Designing a minibinder against a 2H phosphoesterase domain

The target was the Swiss Army Knife 2H phosphoesterase domain-containing protein from a Parachlamydiaceae bacterium.

Target sequence: MDSTSFQKAIDFAQEHLPLTGELVFKSDGYAYLKVDDRYIRSLFPMLGLQKEGFRVPPFFRTKNSPGAHISIFYAKEHIVPKEIGQTFHFNLKNIVIVNTSTGSSYAILKIESPELEKLREKYGLNPKPSGHDFHISLAKKTFSEHRHGHPHKFKTH

Starting binder sequence: MDEWEEERFQEAASQLAEKIQEREGDPEAEEALREMLRVLAEIDKEDPSELARKLERIGRKYFGQ

Structure prediction before any mutation:
């Protein structure tokens, strides 16, 4: 991985993107901080990961998809926060590649936020979800399919 | 669908970023980077197809495509 490309992406976000988001609650019990979609749309191409098989995450498929976001409360935690609609601040840390047990890989932008930690603590939870840093998922790679970059052309414009 | 056009934008941006990275340090690549970052800062204001065309023009201007 090219750490220079990751640092350029972080520098871009520091200069051009808001370091804030709005708390959103879904009916399934999931709560997330909605952040500017440029965290994915503008940063992804800077990462140099498309040649490695990464694509933008599947967060833009329907009107109910979250776009760029930071997970705050998972459904299994059973929290209905009173702070829905409030703005929270965060700082950017670094970008890392993480692998899941299901074989997917993610590029994530780690963030720090004492405000989000205090929010989780207010509800009796570990200040960091599952003990891990808050983060924005920037890119996803799944187990390879048989065709890369070869779209089906039934409905192109 | 915006989804298909978004993929074309992402491809154009990734190709340009790769060319810039391959020539990191060259004055022309540094200028291309500045132009690309200007486009990326305001992408929420334009159609993805227009963005792709802008990025392709930057590539032609500095690398001859």
């Amino acid at each position: 991985m090219d750490s220079t490309s990751f640092q350029k992406a972080i520098d871009f976000a520091q200069e051009h993107l808001p370091l804030t988001g709005e708390l959103v609650f879904k009916s399934d019990g999931y709560a997330y901080l909605k952040v500017d979609d440029r965290y994915i749309r503008s940063l992804f191409p800077m990462l140099g990961l498309q040649k490695e098989g990464f694509r933008v995450p599947p967060f833009f498929r329907t009107k109910n998809s979250p776009g760029a976001h930071i997970s705050i409360f998972y459904a299994k935690e059973h929290i209905v926060p009173k702070e829905i609609g409030q703005t929270f601040h965060f700082n950017l840390k670094n970008i890392v590649i993480v692998n899941t047990s299901t074989g997917s890989s993610y590029a994530i932008l780690k963030i720090e936020s004492p405000e989000l930690e205090k929010l989780r603590e207010k509800y009796g939870l570990n200040p960091k979800p599952s003990g891990h840093d808050f983060h924005i998922s920037l890119a996803k790679k799944t187990f390879s399919e048989h065709r890369h970059g070869h779209p089906h052309k039934f409905k192109t414009h | 669908m915006d989804e298909w056009e978004e993929e074309r934008f992402q491809e154009a941006a990734s190709q340009l970023a790769e060319k810039i990275q391959e020539r990191e340090g060259d004055p022309e690549a540094e200028e291309a980077l500045r132009e690309m970052l200007r486009v990326l800062a305001e992408i929420d204001k334009e159609d993805p197809s227009e963005l792709a065309r802008k990025l392709e023009r930057i590539g032609r201007k500095y690398f001859g495509q």

All structures and binding effects described here were inferred by computation, and none was measured.

1. For the E3D, L37F variant, predicted binding deteriorated relative to the starting binder, which remained the parent sequence, the best design so far. Binder Phe37 lay against target Phe12 and Met46 just as leucine had, while Asp3 lost a marginal contact with target Arg61. Contacts along the binder's first helix also shifted, suggesting that the larger ring may have disturbed the fit.

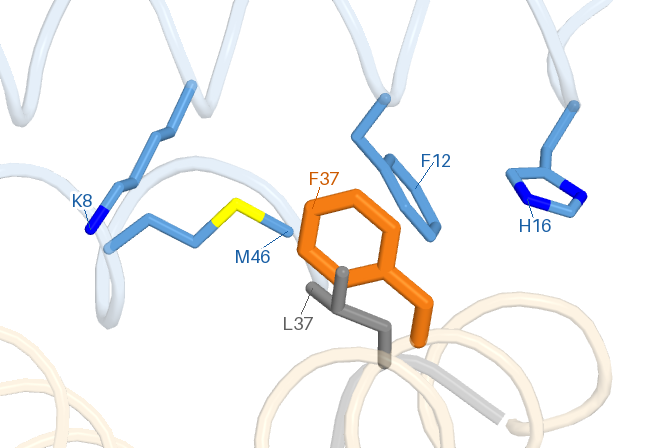
L37F near target Lys8, Phe12, His16 and Met46, with the old side chain gray, the new one orange and target residues blue. Here and below, any dashes link polar atoms that lie close in one sampled model; the text follows the consensus of the predictions, so the two can differ.

2. The binder bearing E3R and E6R was predicted to engage the target far less tightly than the parent sequence did, and was dropped. Binder Glu6 had formed a salt bridge with target Arg41, and Glu3 had grazed target Arg61. The variant could not be placed reliably, plausibly because both changes set positive charge opposite positive charge.

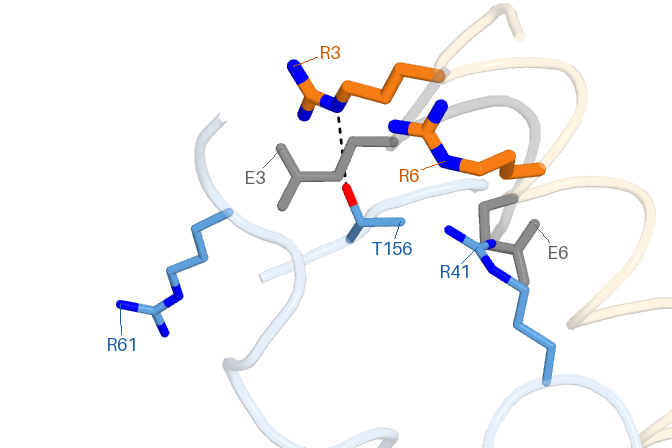
E6R and E3R with target Arg41, Arg61 and Thr156.

3. With L33Y and L37V on the binder, computed affinity increased, and both changes entered the parent sequence. In the second helix, binder Tyr33 kept leucine's contact with target Lys8 and also reached Met46. The shorter binder Val37 stayed on target Phe12 but traded Met46 for His16. The changes may have been complementary, with the tyrosine ring covering the methionine that valine had left.

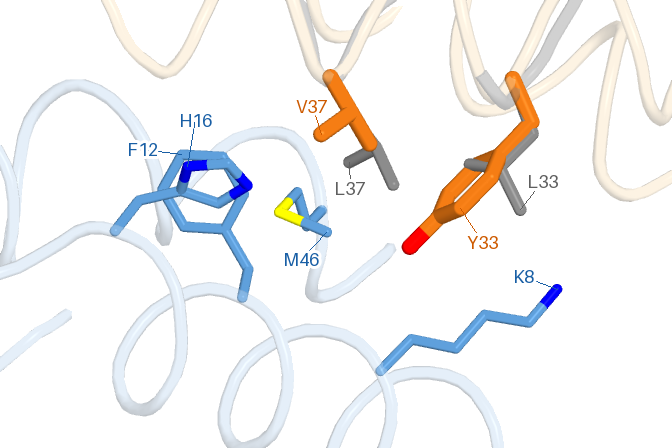
L37V and L33Y beside target Lys8, Phe12, His16 and Met46.

4. Within the binder, the S14T and P48E changes greatly decreased predicted affinity, and neither was kept. Binder Ser14 had rested against target Gln50 and hydrogen-bonded to it, while Pro48, in the third helix, had only brushed target Arg41. No dependable model of the complex emerged. Threonine's extra methyl group might have crowded the contact, but replacing the proline could also have been responsible.

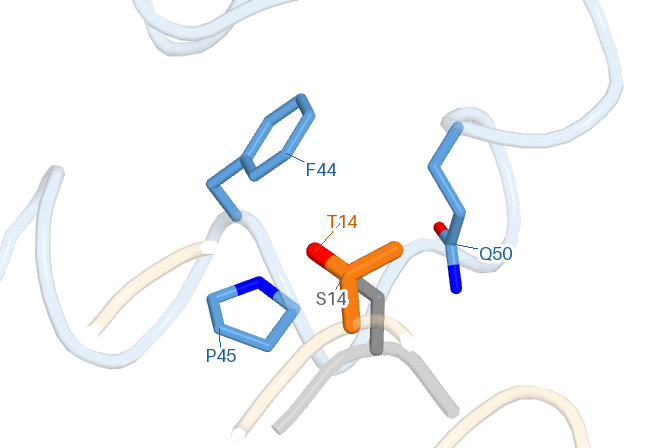
S14T with target Phe44, Pro45 and Gln50.

5. By prediction, F9Q, I43D and L51W left the binder holding the target far less tightly, so the parent sequence stood. Binder Ile43 had nestled against target Arg38, Arg41 and Ser42, whereas Asp43 scarcely reached even the first of these. Binder Gln9 largely lost phenylalanine's contact with target Arg41, although binder Trp51 now leaned on that arginine. Arginine has a long hydrocarbon stem, and this patch seemed to need nonpolar cover more than another negative charge.

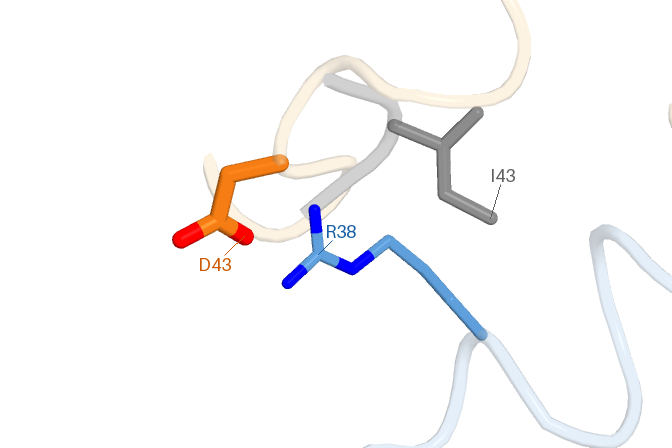
I43D near target Arg38, with the old binder laid onto the new pose.

6. Variant A17K, Y33V, L40I, modelled against the target, showed a large loss in affinity and was discarded. Binder Leu40 had touched target Phe12, Ser42 and Met46, binder Tyr33 had covered target Lys8 and Met46, and binder Ala17 had just reached target Pro45. The variant's placement was uncertain. Adding a charge, removing a ring and moving a side-chain branch could each have spoiled this largely hydrophobic region.

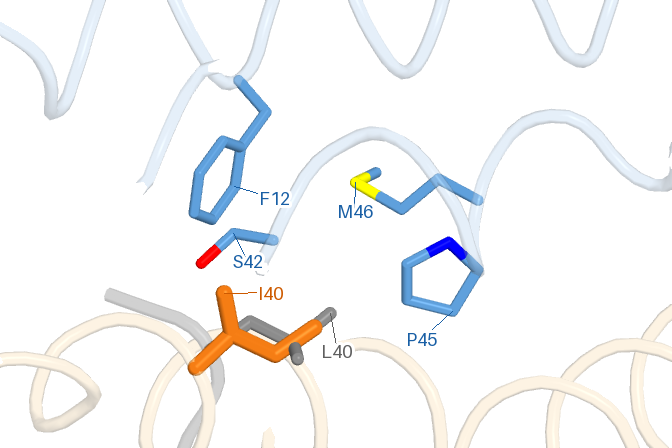
L40I with target Phe12, Ser42, Pro45 and Met46, the variant laid onto the earlier design's pose.

7. For the A17M, A41V, I43V variant, predicted binding improved, and it became the parent sequence. Binder Met17 extended over target Pro45 and Met46, where alanine had made little contact. Binder Val41 kept alanine's contacts with target Phe12 and His16 and its backbone hydrogen bond to target Arg38. Binder Val43 left target Ser42 but stayed against Arg38 and Arg41, gaining a backbone hydrogen bond to the latter. Fuller hydrophobic coverage was a likely benefit, though no change was tested alone.

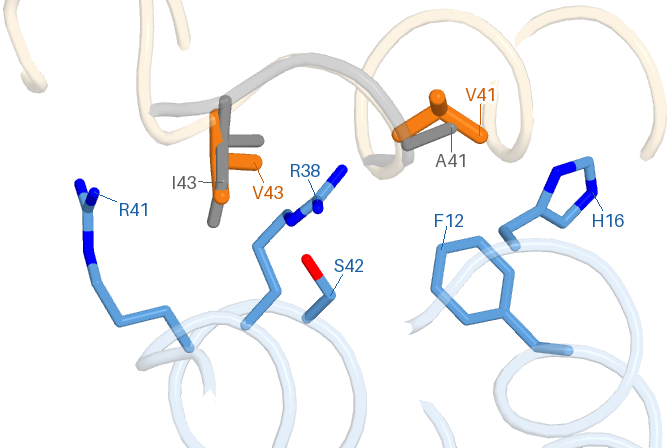
A41V and I43V among target Phe12, His16, Arg38, Arg41 and Ser42.

8. The binder bearing E6Q and F9Y was expected to engage the target less tightly than the parent sequence did, and was set aside. Binder Gln6 lost glutamate's salt bridge and packing with target Arg41, making only a glancing contact with target Phe60. Binder Tyr9 added a hydrogen bond to the backbone of target Arg41, which apparently could not replace the charge pair.

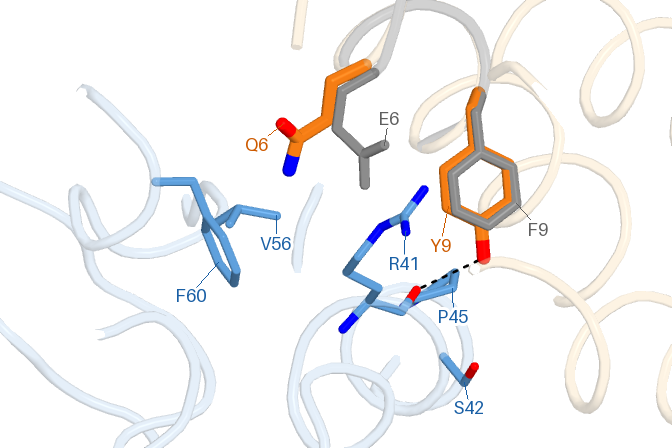
F9Y and E6Q with target Arg41, Ser42, Pro45, Val56 and Phe60.

9. With W4E, F9Y and Q10F on the binder, computed affinity roughly matched that of the parent sequence, which was retained. Binder Gln10 had touched target Val56 and hydrogen-bonded to the backbone of target Arg41. Its replacement, Phe10, gave up the bond but spread across target Arg41, Phe44, Pro45 and Val56. Binder Tyr9 gained a hydrogen bond to that arginine as binder Val43 lost one, and position 4 stayed off the interface. Gains and losses may have cancelled.

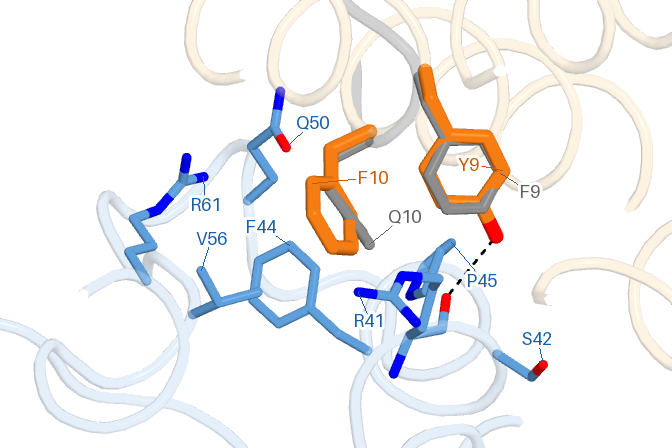
Q10F and F9Y near target Arg41, Phe44, Pro45 and Val56.

10. Within the binder, the M1D and F9Y changes did not appreciably alter predicted affinity and were not adopted. Binder position 1 had no lasting target contact in either form, and Tyr9 again bonded to the backbone of target Arg41. A new hydrogen bond often earns little, because both partners must give up bonds to water. Tyrosine's apparent neutrality pointed to E6Q as the liability in step 8.

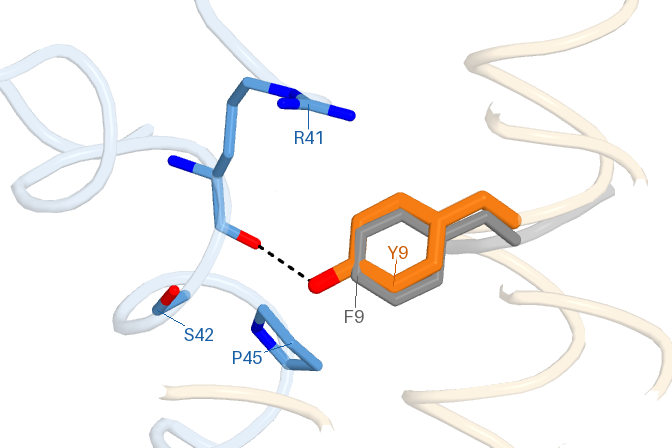
F9Y beside target Arg41, Ser42 and Pro45.

11. In the model, Q10H and D44W left the binder gripping the target much less tightly, and both were rejected. Binder His10 met target Phe44 and Pro45 in place of Arg41 and Val56, and the first helix lost polar contacts with target Arg61 and Gln50. Binder Trp44 stayed on target Arg38 while removing a negative charge near target Asp36. Any relief of repulsion seemed outweighed, whether by tryptophan's bulk or by histidine's fit.

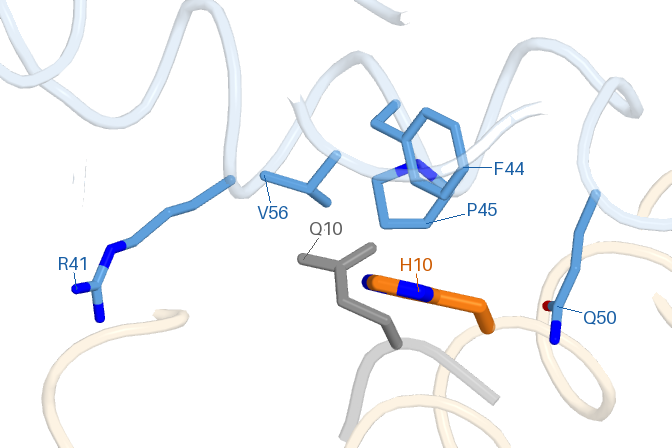
Q10H with target Arg41, Phe44, Pro45, Gln50 and Val56.

12. Variant Q10F, E11R, Q21M, assessed against the target, showed essentially no change in predicted affinity, and the parent sequence stood. Binder Phe10 packed as in step 9, while Arg11 lost glutamate's hydrogen bond to target Gln50. Binder Met21 exchanged a hydrogen bond to target Ser5 for packing against Thr4, Ser5 and Lys8. Binder Met17 slipped off target Pro45, so some new packing may simply have displaced old packing.

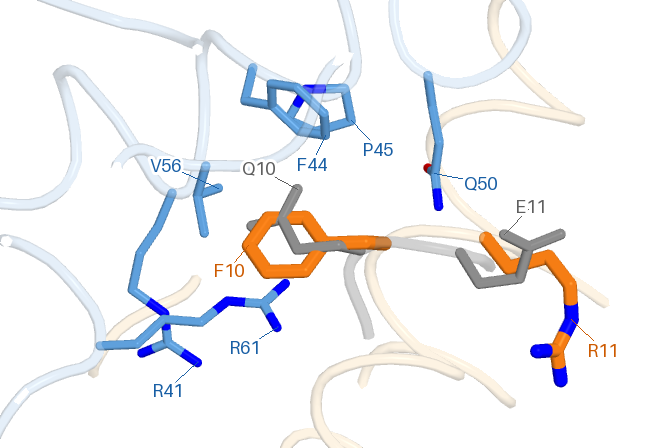
Q10F and E11R near target Arg41, Phe44, Pro45, Gln50 and Val56.

13. For the Q10F, Q21M variant, predicted binding persisted about unchanged, and the pair was not carried forward. Binder Phe10 again covered target Pro45 as binder Met17 left it, and binder Met21 lay against target Thr4 and Lys8. Only the retention of binder Glu11 distinguished this variant from the previous one, suggesting that its hydrogen bond to target Gln50 contributed little.

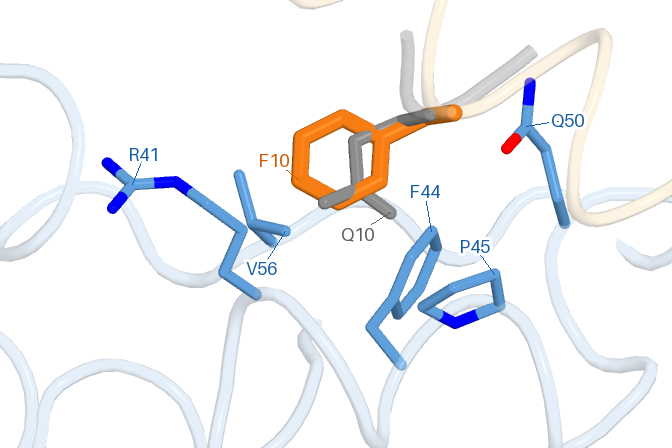
Q10F among target Arg41, Phe44, Pro45, Gln50 and Val56.

14. The binder bearing A13I, Q21V and Y33F was predicted to engage the target less tightly than the parent sequence did, and went no further. Binder Ile13 added target Met46 to alanine's contact with Pro45, and binder Phe33 kept tyrosine's partners. Binder Val21 touched target Thr4 but lost the hydrogen bond to Ser5, a loss tolerated with methionine. Binder Gln10 and Glu11 also lost hydrogen bonds, so the β-branched replacements may have nudged the first helix out of position.

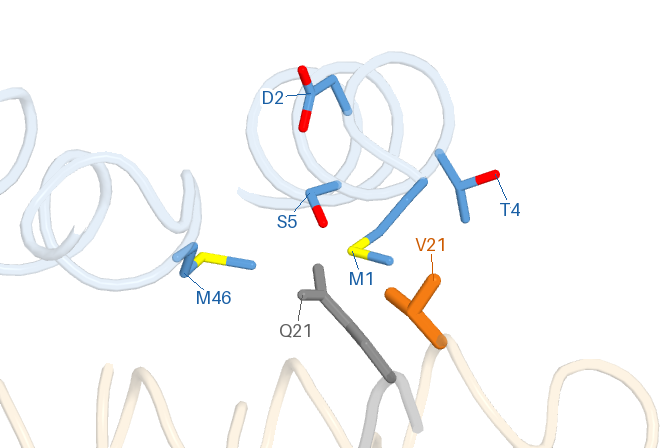
Q21V with target Met1, Asp2, Thr4, Ser5 and Met46.

15. With E3P, E7K and E11Q on the binder, modelled affinity was about level with the parent sequence, which stayed in place. Binder Pro3 lost the salt bridge to target Arg61, and binder Gln11 lost the hydrogen bond to target Gln50. Position 7 made no stable contact before or after. These polar interactions appeared dispensable, as those exposed to water often are.

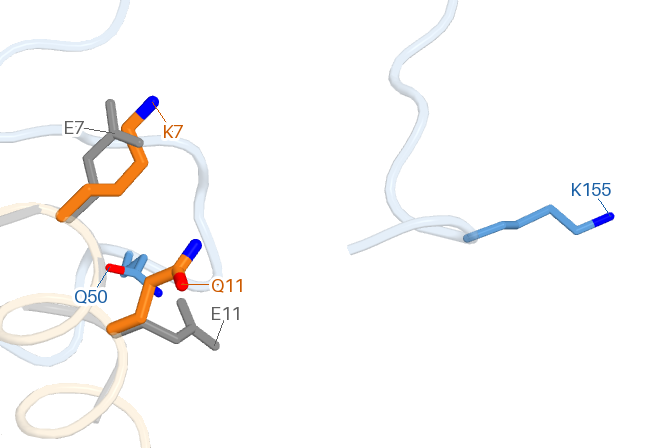
E11Q and E7K near target Gln50 and Lys155.

16. Within the binder, the E6Q and G59A changes sharply decreased computed affinity and were discarded. Binder Gln6 again forfeited the salt bridge to target Arg41, and binder Glu3 lost its pairing with target Arg61. Binder position 59, in the third helix, remained off the interface. The result reinforced the case for a negative charge at position 6, although an indirect effect of G59A could not be excluded.

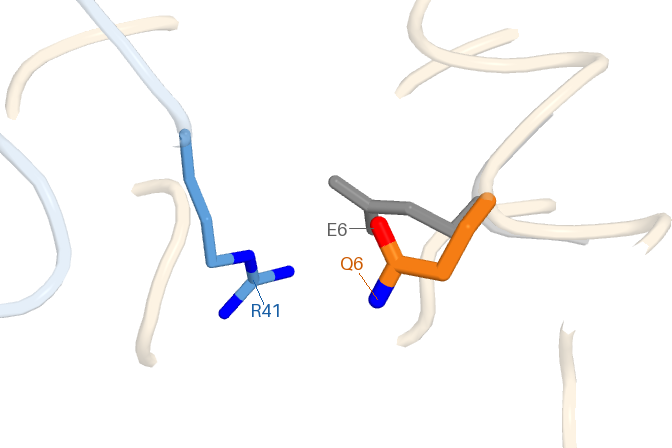
E6Q beside target Arg41.

17. As computed, E6A, E11D and V43L left the binder attached far less tightly, and none was kept. Binder Ala6 no longer reached target Arg41, whereas binder Asp11 preserved the hydrogen bond to target Gln50. Binder Leu43 still touched target Arg41 but lost valine's backbone hydrogen bond to it, along with the contact with target Arg38. The missing salt bridge and a poorer fit at position 43 were both plausible causes.

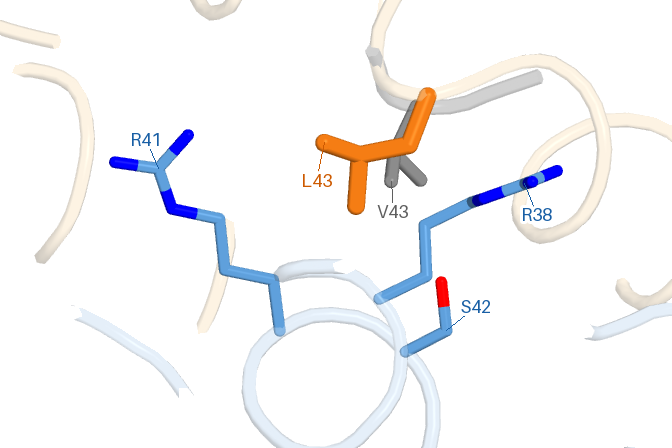
V43L with target Arg38, Arg41 and Ser42.

18. Variant E7D, Y33W, L40F, evaluated against the target, showed a loss in predicted affinity and was not retained. Binder Asp7 gained a salt bridge to target Arg61, and binder Phe40 added target Pro45 to leucine's contacts. Binder Trp33 held target Met46 but let go of Lys8. The contacts alone did not explain the decline, though the larger rings may have fitted less comfortably.

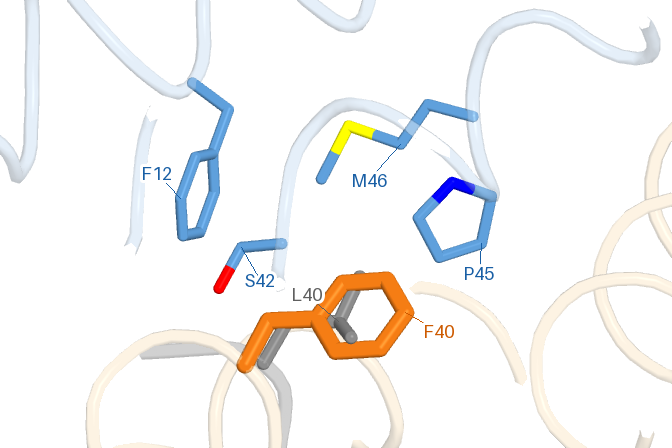
L40F among target Phe12, Ser42, Pro45 and Met46.

19. For the Q21M, D47P variant, binding was predicted to stay much the same, and the parent sequence was kept. Binder Met21 again replaced a hydrogen bond to target Ser5 with packing against Thr4 and Lys8, seemingly an even trade. Binder position 47, in a loop, had no persistent target contact as either aspartate or proline.

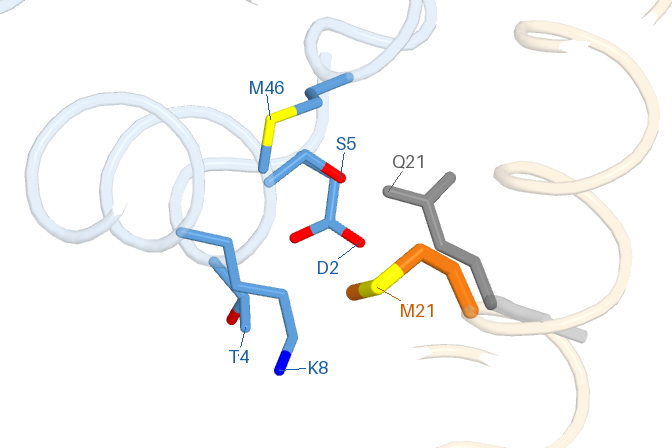
Q21M near target Asp2, Thr4, Ser5, Lys8 and Met46.

The best design overall came from step 7 and combined A17M, L33Y, L37V, A41V and I43V. Its predicted binding was far better than that of the starting binder, and its interface was modelled with confidence.

Final binder sequence: MDEWEEERFQEAASQLMEKIQEREGDPEAEEAYREMVRVLVEVDKEDPSELARKLERIGRKYFGQ

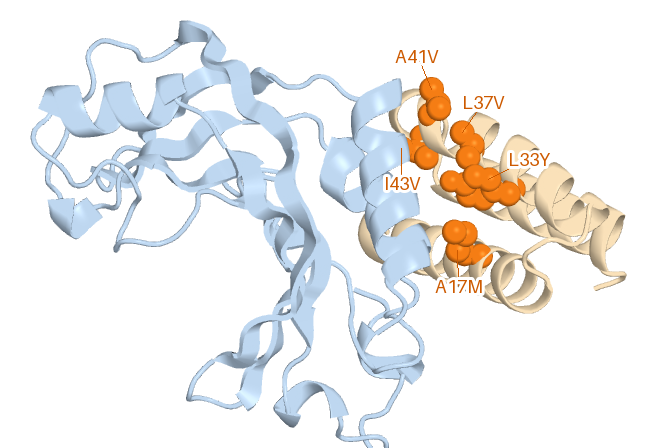
The whole final complex, with the target pale blue, the binder pale orange and side chains that differ from the start as orange spheres.

Taken together, the predictions favored a closely fitted hydrophobic surface over target Phe12, His16, Pro45 and Met46. The binder supplied it with a small Ala13 and a long, flexible Met17 in the first helix, and an aromatic Tyr33 beside aliphatic Val37, Leu40 and Val41 in the second. They also favored an acidic side chain at binder position 6, paired with target Arg41, and a β-branched nonpolar one at binder position 43, against target Arg38 and Arg41. Because changes came in groups, these individual preferences remained inferences.

There was latitude on the binder for phenylalanine or tyrosine at position 9, glutamine or phenylalanine at 10, several polar residues at 11, and glutamine or methionine at 21. Above all, the predictions argued against removing or reversing the charge of binder Glu6. They also disfavored variants carrying charge at binder positions 17 or 43, added branching at 13 or 14, or bulkier rings at 33, 37, 40 or 44.